# Interface edits in a nanobody against a Ligilactobacillus ArsR-family regulator

The target was an ArsR-family transcriptional regulator from Ligilactobacillus: MTKEEKMEQIKLSFENLSQLFEVLSDQNRQHLIYTLFSLPCKSKGGVRVGEITEKTHLSRPAVSHHLKLLKQVGIVGMRKEGTKNFYYLETNTQQWHDLSELSQDIISLIQEINLGEEN

The starting binder was a nanobody (VHH): EVQLVESGGGLVQAGGSLRLSCAASGSDISRHPAGWYRQAPGKQRVVVASIRRYGSTLYSNSVKGRFTISRDNAKNTVYLQMNSLKPEDTAVYYCWLREDVNTDYWGQGTQVTVSS

Predicted structure:
């Protein structure tokens, strides 16, 4: 694969992941992801917005809004039980794997450029 | 030794459909990124579609909504379903597989010609 062909793949990957980058860029959403590591997972039923809110400095409406954004990009999952919504870290980690593959492609291309400059 | 064998190319009228196949041997496509590039006469080879290791798909803007990449892990085969074909889709289509960041394999290419 040529440098130009690798650059095209990287461009598409950036475009495909742009919403994920936008969602992850907010420090409050980063903190919510971190908070969820210590709360009941999907197999334990997840947690309600109120329980998450107690672990943050944010209002309940703000937490609910951030969770919706995290859900839209596949970082957070939700299940309903009657009128109750329970949130958890999504067990399908495809978005995190896609980010890792992009990073590896960028690293590989940077190394190729540096070797070409030394030659 | 990894080998990629493309099939399914041909001549088709605008608005028509074709399905390309890429049979892999010597590597397990379920574990590696794979996809399709195309090269029109006098132009650089450019990405059409790819499928990542964990199954997510990427499409160039020129083919979004018309082309679908898929794989059948049991047959060790990658497919490109091409619908609503246009004359500008005329190219040699190459199957591609990445075994690791430094090791890429290519098929021989298959010609797709879309007449107006």
């Amino acid at each position: 694969m040529t440098k130009e062909e690798k650059m095209e793949q990287i461009k598409l990957s950036f475009e495909n992941l742009s919403q994920l980058f936008e969602v992850l860029s907010d420090q409050n959403r980063q903190h919510l992801i971190y908070t969820l590591f210590s709360l009941p997972c999907k197999s334990k039923g997840g947690v309600r917005v109120g329980e998450i809110t107690e672990k943050t400095h944010l209002s309940r409406p703000a937490v609910s809004h951030h969770l919706k954004l995290l859900k839209q990009v596949g970082i957070v999952g939700m299940r309903k039980e009657g009128t109750k919504n329970f949130y958890y870290l999504e067990t399908n980690t495809q978005q995190w794997h896609d980010l890792s593959e992009l990073s590896q492609d960028i690293i590989s291309l940077i190394q190729e450029i540096n070797l070409g400059e030394e030659n | 030794e990894v080998q990629l064998v493309e099939s399914g190319g041909g001549l088709v009228q605008a608005g028509g459909s074709l399905r390309l196949s890429c049979a892999a041997s010597g590597s397990d496509i379920s574990r590696h990124p794979a996809g399709w590039y195309r090269q029109a006469p006098g132009k650089q080879r450019v990405v059409v579609a790819s499928i990542r290791r964990y199954g997510s798909t990427l499409y160039s803007n020129s083919v979004k909504g018309r082309f679908t990449i898929s794989r059948d892990n049991a047959k060790n085969t990658v497919y490109l379903q091409m619908n609503s074909l246009k004359p500008e889709d005329t190219a040699v289509y190459y199957c591609w597989l990445r075994e690791d960041v430094n090791t890429d394999y290519w098929g021989q290419g298959t010609q797709v010609t879309v007449s107006s």

The site was largely helical. The binder's framework residues Y37, R45, V46, V47 and W106 covered an N-terminal patch formed by target M1, E5, E8 and L12. CDR2 reached from target Q9 and N16 to target Q94, H97, D98 and E101, while CDR3 met target M1, Q104, D105 and S108.

All structures were predicted, and each effect came from comparing computed assessments of the interface, with nothing measured. Each mutant was built on and compared with the template, meaning the best design so far. Numbering is sequential along each chain and follows no antibody scheme. Residues belong to the binder unless marked as the target's.

## CDR2 and its neighbours on the polar helical surface

The first mutant combined R52V, S56F, L58G and D104P. R52 had rested against target E101, S56 had touched target Q94 and hydrogen-bonded to target D98, L58 had met target N16, and D104 had met target M1. Predicted affinity fell sharply. No reliable binding arrangement emerged, and the loss could not be assigned to any one edit.

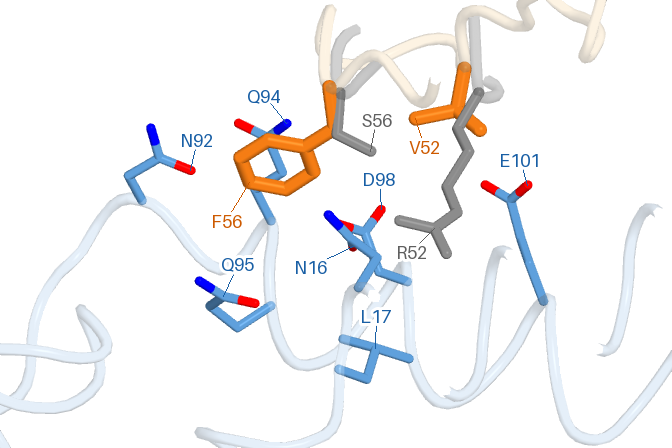
R52V and S56F overlaid on the template's pose, with old side chains in gray, new ones in orange and target residues, including Q94, D98 and E101, in blue. Dashes in these pictures mark polar contacts in a single prediction; some don't hold up in repeat predictions, and the text doesn't count them.

R52H changed only the arginine lying against target E101. The result was a large fall in predicted affinity, and the binder could not be placed with confidence. Histidine is shorter and mostly uncharged, so this acidic region probably favored the reach and positive charge of arginine.

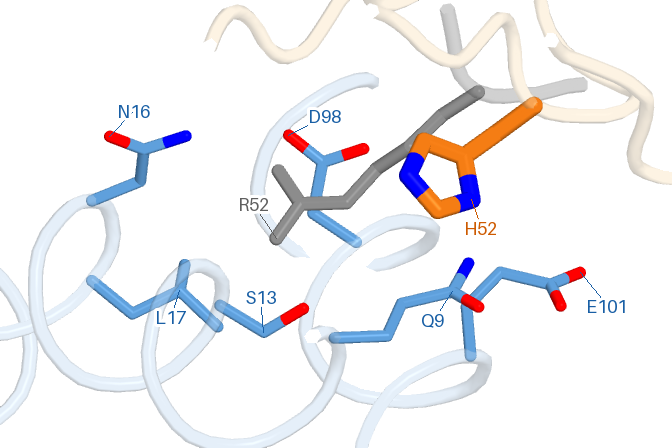
R52H near target Q9, D98 and E101.

R53M, S56G, T57W and Y59R were made together. The R53 backbone had hydrogen-bonded to target E101 and S56 to target D98, whereas T57 and Y59 only grazed target N16 and L12, respectively. Predicted affinity dropped steeply, leaving the complex poorly defined. Removing the S56 hydroxyl was one plausible cause among several.

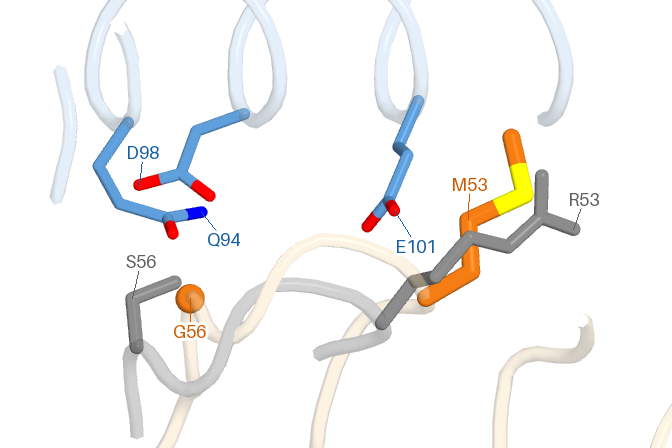
S56G and R53M with target Q94, D98 and E101.

L58N replaced the leucine resting on target N16. With this edit alone, predicted affinity fell far below the template's, and no dependable contacts could be read. Asparagine is similar in size but polar, which suggested that the position needed a nonpolar surface even beside a polar target residue.

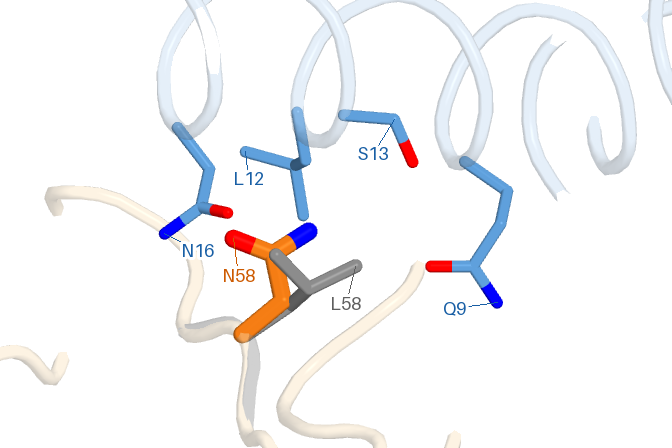
L58N overlaid on the template's pose, beside target L12, S13 and N16.

S50R put a long, charged side chain in place of the serine that hydrogen-bonded to target Q9. Predicted affinity fell heavily, and the binder's position became uncertain. Arginine may have been unable to fit the space or reproduce the serine's short-range bond.

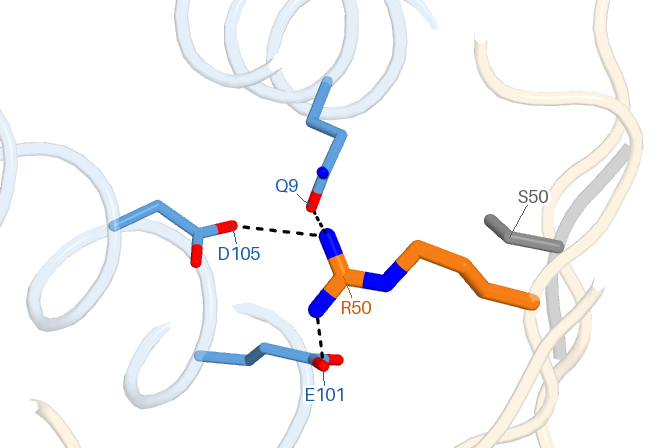
S50R with target Q9, E101 and D105.

Another mutant carried S50Y, Y54T, L58T and D104K, at positions that had contacted target Q9, H97, N16 and M1, respectively. A steep fall in predicted affinity followed, with no trustworthy model of the complex. Positions 50 and 58 had each proved sensitive alone, so either could have been responsible.

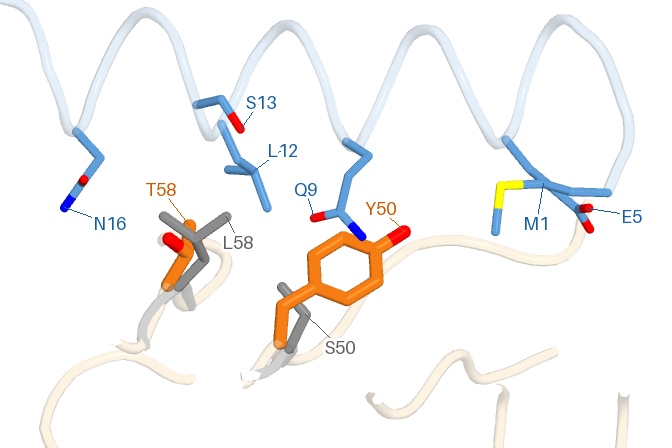
L58T and S50Y overlaid on the template's pose, near target Q9, L12 and N16.

Y54W, T57K, Y59L and W96Y were then combined. Y54 had lain against target H97 and W96 against target M1, while T57 and Y59 were peripheral. Predicted affinity was essentially unchanged, and the starting design remained the template. W54 kept the contact with target H97 and added a backbone hydrogen bond to target Q94. Y96 still met target M1 and bonded to target Q9, K57 had no lasting contact, and L59 brushed target L12. The aromatic exchanges apparently preserved packing, although the added bonds brought no net gain.

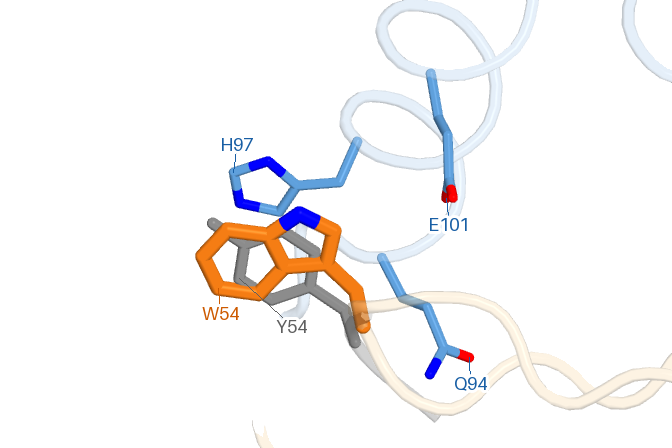
Y54W beside target Q94, H97 and E101.

R53S shortened a residue that had hydrogen-bonded to target E101 through its backbone. Predicted affinity rose, and this mutant became the template. S53 retained the backbone bond and added one from its side chain to the same glutamate. A short hydroxyl seemed better placed to reach that carboxylate than the long arginine, which had formed no salt bridge despite its complementary charge.

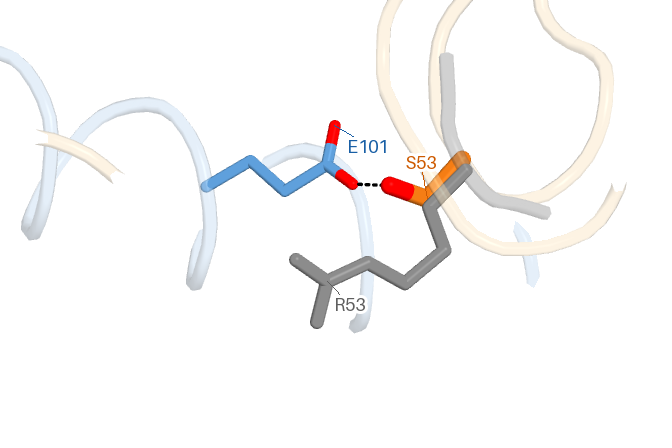
R53S beside target E101.

## CDR2 and CDR3 along the acidic helix

S50G, S53G, S56T and D104T were introduced into the new template. There, S50 bonded to target Q9, S53 to target E101, and S56 to target Q94 and D98, while D104 touched target M1. Predicted affinity fell greatly, and no clear binding mode remained. The glycines removed bonding hydroxyls and may have loosened CDR2, though their effect was not isolated.

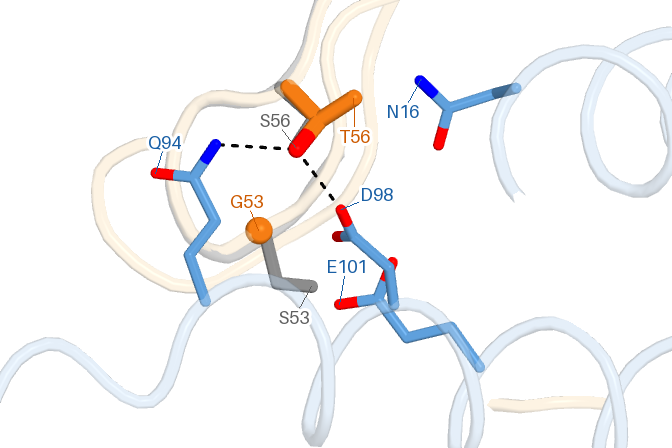
S56T and S53G with target Q94, D98 and E101.

S50V, Y54H, S56R and Y59P altered the serines bonded to target Q9, Q94 and D98, the ring on target H97, and a glancing contact with target L12. The fall in predicted affinity was large, and the binder's placement was unreliable. Lost hydroxyls, or a backbone distorted by proline, could have accounted for it.

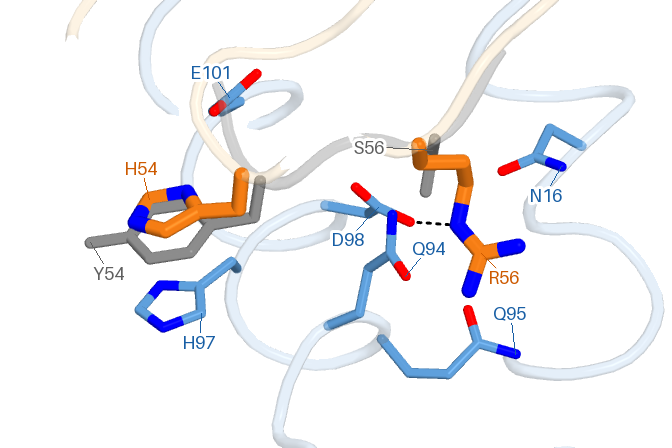
S56R and Y54H near target Q94, H97 and D98.

The next mutant joined S53D, S56N, L58M and R98P. The serines had bonded to target E101, Q94 and D98, and L58 had lain against target L12 and N16. R98 had formed a salt bridge with target D105, close to the like charge of target K6. Predicted affinity plunged, without a credible complex. Adding a carboxylate and removing an arginine plausibly suited this acidic helix poorly, but the other edits confounded that reading.

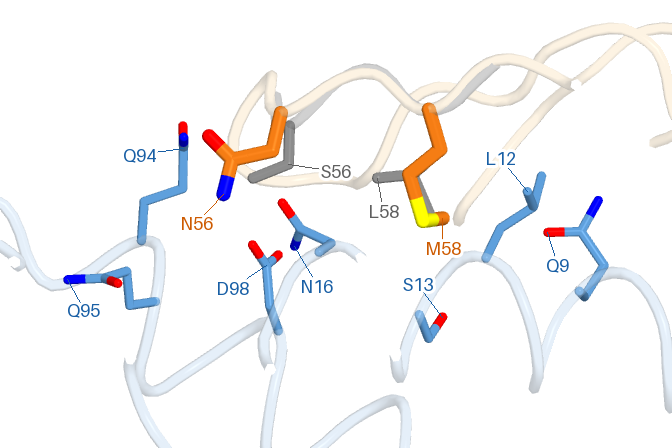
S56N and L58M overlaid on the template's pose, with target L12, N16, Q94 and D98.

S50L, S53H, Y54D and G55F changed the partners of target Q9, E101 and H97, along with a glycine that skimmed target Q94. This mutant fell far short of the template in predicted affinity, and its contacts were unresolved. Extra bulk may have crowded the loop, and D54 would have brought negative charge toward an acidic surface.

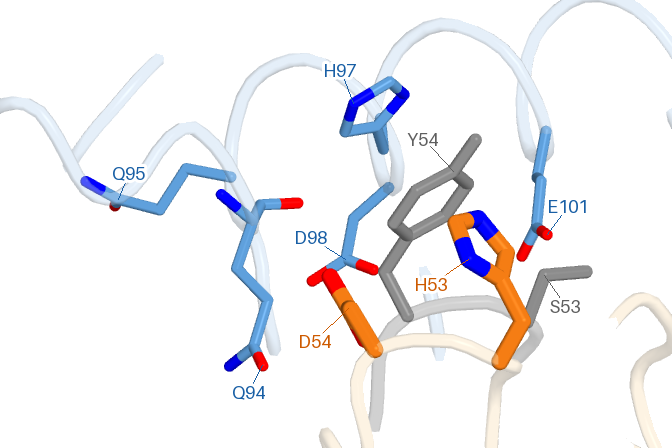
S53H and Y54D overlaid on the template's pose, near target H97, D98 and E101.

With S50N, Y54L, S56A and Y59S, the edited residues were again those bonding to target Q9, Q94 and D98, covering target H97 and brushing target L12. Predicted affinity dropped sharply, and no settled orientation was found. Losing the ring at 54 and the hydroxyl at 56 offered possible explanations, as did the change at 50.

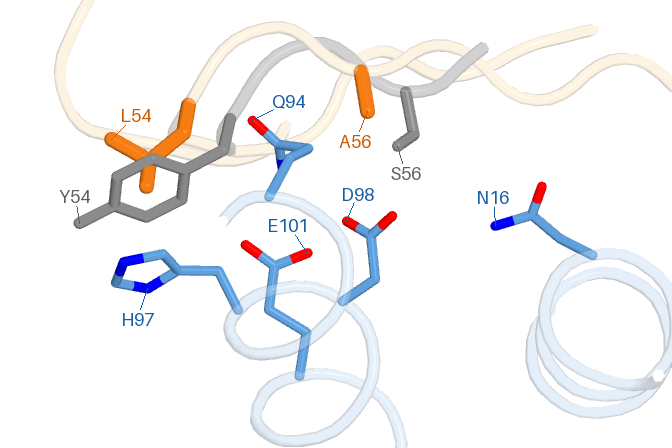
S56A and Y54L beside target Q94, H97 and D98.

Y59Q, R98W, V101T and D104Q mainly concerned CDR3. R98 had paired with target D105, and V101 had rested on target Q104 and S108, with a backbone bond to the latter. D104 had met target M1, and Y59 had scarcely reached target L12. Predicted affinity fell by a wide margin, leaving the interface uncertain. The missing salt bridge was a reasonable suspect, although R98W was not examined alone.

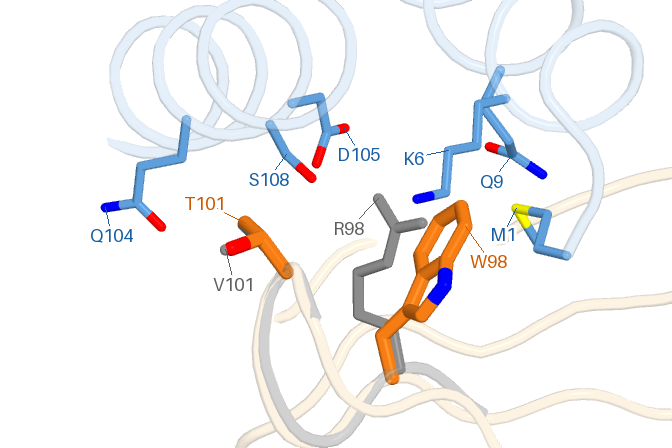
V101T and R98W overlaid on the template's pose, with target K6, Q104, D105 and S108.

## The leucine contact and the surrounding loops

L58I exchanged the leucine against target L12 and N16 for its isomer. Predicted affinity fell steeply, and the binder could no longer be positioned reliably. Isoleucine is comparably hydrophobic but branches nearer the backbone. Together with L58N, this suggested that both the shape and the nonpolar character of leucine mattered.

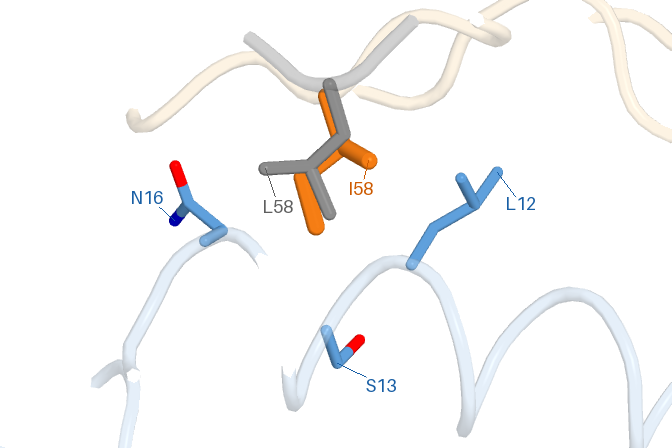
L58I with target L12, S13 and N16.

V101R replaced the CDR3 valine that lay on target Q104 and S108. Predicted affinity held about level, and the template was retained. R101 made no persistent contact with the target, so the valine's interactions had probably contributed little.

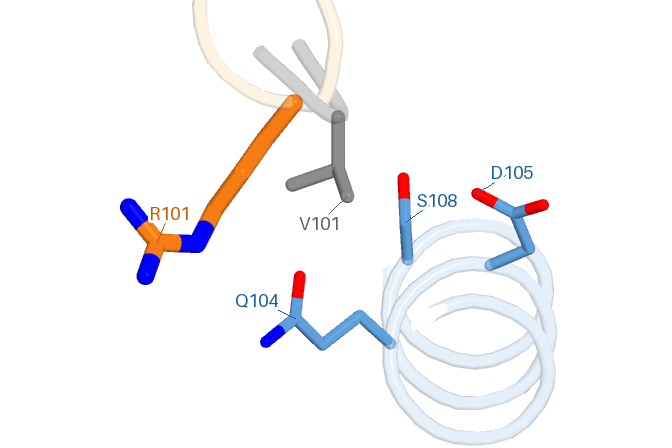
V101R near target Q104, D105 and S108.

H32K, S56T, V101R and N102Y spanned all three CDRs. H32 had lacked a stable target contact, S56 had bonded to target Q94 and D98, V101 had met target Q104 and S108, and N102 had only grazed target S108. The combination raised predicted affinity and was carried forward whole as the template. T56 kept the serine's hydrogen bonds and added packing against target D98, while Y102 hydrogen-bonded to target Q111. R101 lay against target S108 and bonded to it through the backbone, and K32 remained without a regular partner. The threonine's methyl group and the tyrosine's longer reach were plausible contributors, but neither was isolated.

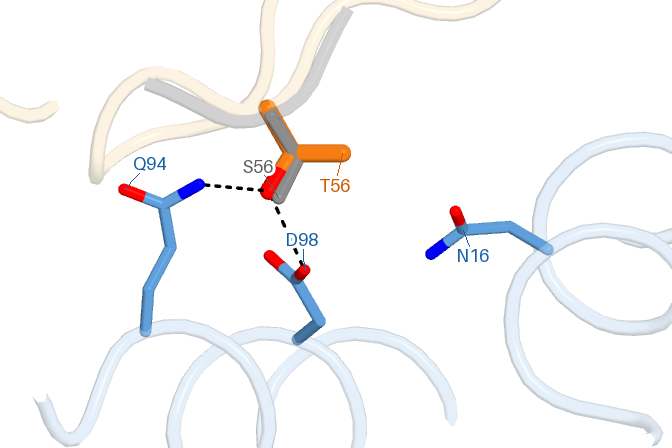
S56T beside target N16, Q94 and D98.

P33H, G55R, T56R and R101Q were made on that template. P33 had lightly touched target E101, G55 had no consistent partner, T56 had engaged target Q94 and D98, and R101 had met target S108. There was a large fall in predicted affinity, with no convincing bound arrangement. Arginines at 55 and 56 may have been too bulky to benefit from the nearby acidic residues.

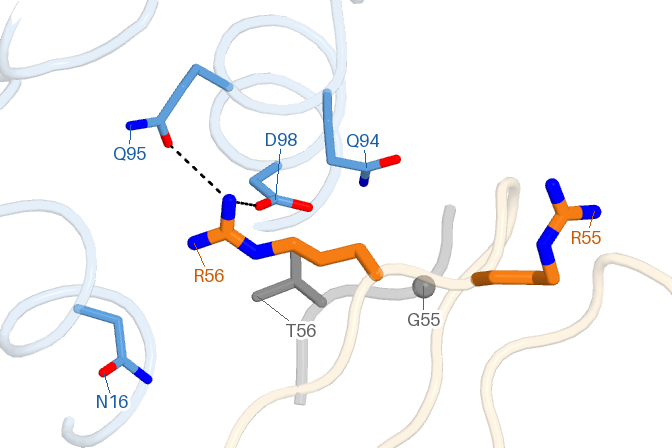
T56R and G55R with target Q94, Q95 and D98.

S50T, S53A, Y54V and L58I changed the residues bonded to target Q9 and E101 and those resting on target H97, L12 and N16. Predicted affinity fell sharply, and new contacts could not be established. L58I had caused a large fall by itself and may have sufficed here, although the hydroxyl at 53 and the ring at 54 were also gone.

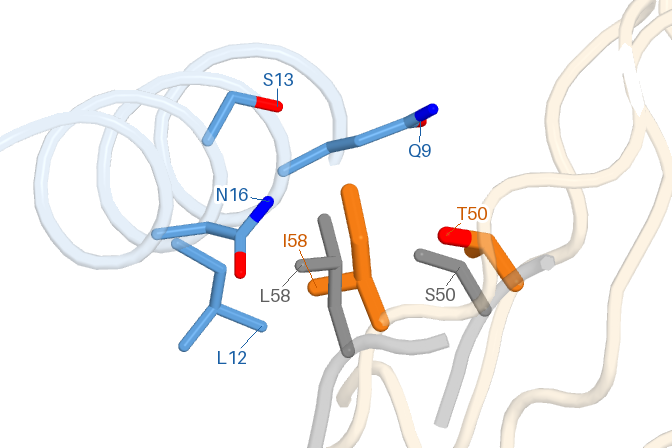
L58I and S50T near target Q9, L12 and N16.

## The whole interface

The best design carried H32K, R53S, S56T, V101R and N102Y: EVQLVESGGGLVQAGGSLRLSCAASGSDISRKPAGWYRQAPGKQRVVVASIRSYGTTLYSNSVKGRFTISRDNAKNTVYLQMNSLKPEDTAVYYCWLREDRYTDYWGQGTQVTVSS

Its predicted affinity was far above that of the starting design, although the modelled interface was only moderately confident.

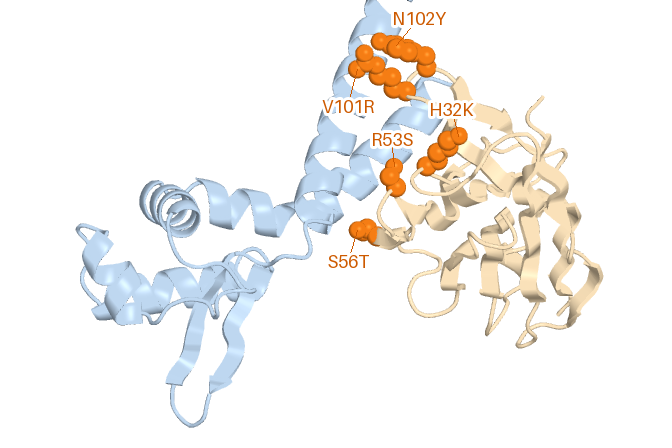
The final complex, with the target in pale blue, the binder in pale orange and side chains that differ from the start as orange spheres.

The predictions favored a binder that covered the target's N-terminal patch and offered short hydrogen-bond donors and well-placed arginines to its acidic helix. In the framework, Y37 and W106 covered target M1 and E5, R45 formed a salt bridge with target E5, and V46 and V47 lay along target E8. These residues were never edited, so their importance was inferred from contacts alone.

In CDR2, single edits gave the clearest preferences: a small serine at 50 for target Q9, arginine at 52, serine at 53 for target E101, and leucine at 58 against target L12 and N16. In the best design, R52 formed salt bridges with target E101 and D105 and a hydrogen bond to target Q9. Combined edits pointed less firmly to threonine or serine at 56 for target Q94 and D98, and to large aromatics at 54 and 96 for target H97 and M1. They were also consistent with keeping arginine at 98 for target D105 and using tyrosine at 102 for target Q111. Position 101 accepted either valine or arginine.

The predictions disfavored arginine at 50, histidine at 52, and asparagine or even isoleucine at 58. Predicted affinity also fell in every mutant that removed the hydroxyl at 56, added an acidic residue to CDR2, or replaced R98 or D104, though these edits always came with others. Overall, the modelled target favored side chains of closely matching length and shape, and complementary charge alone was not enough.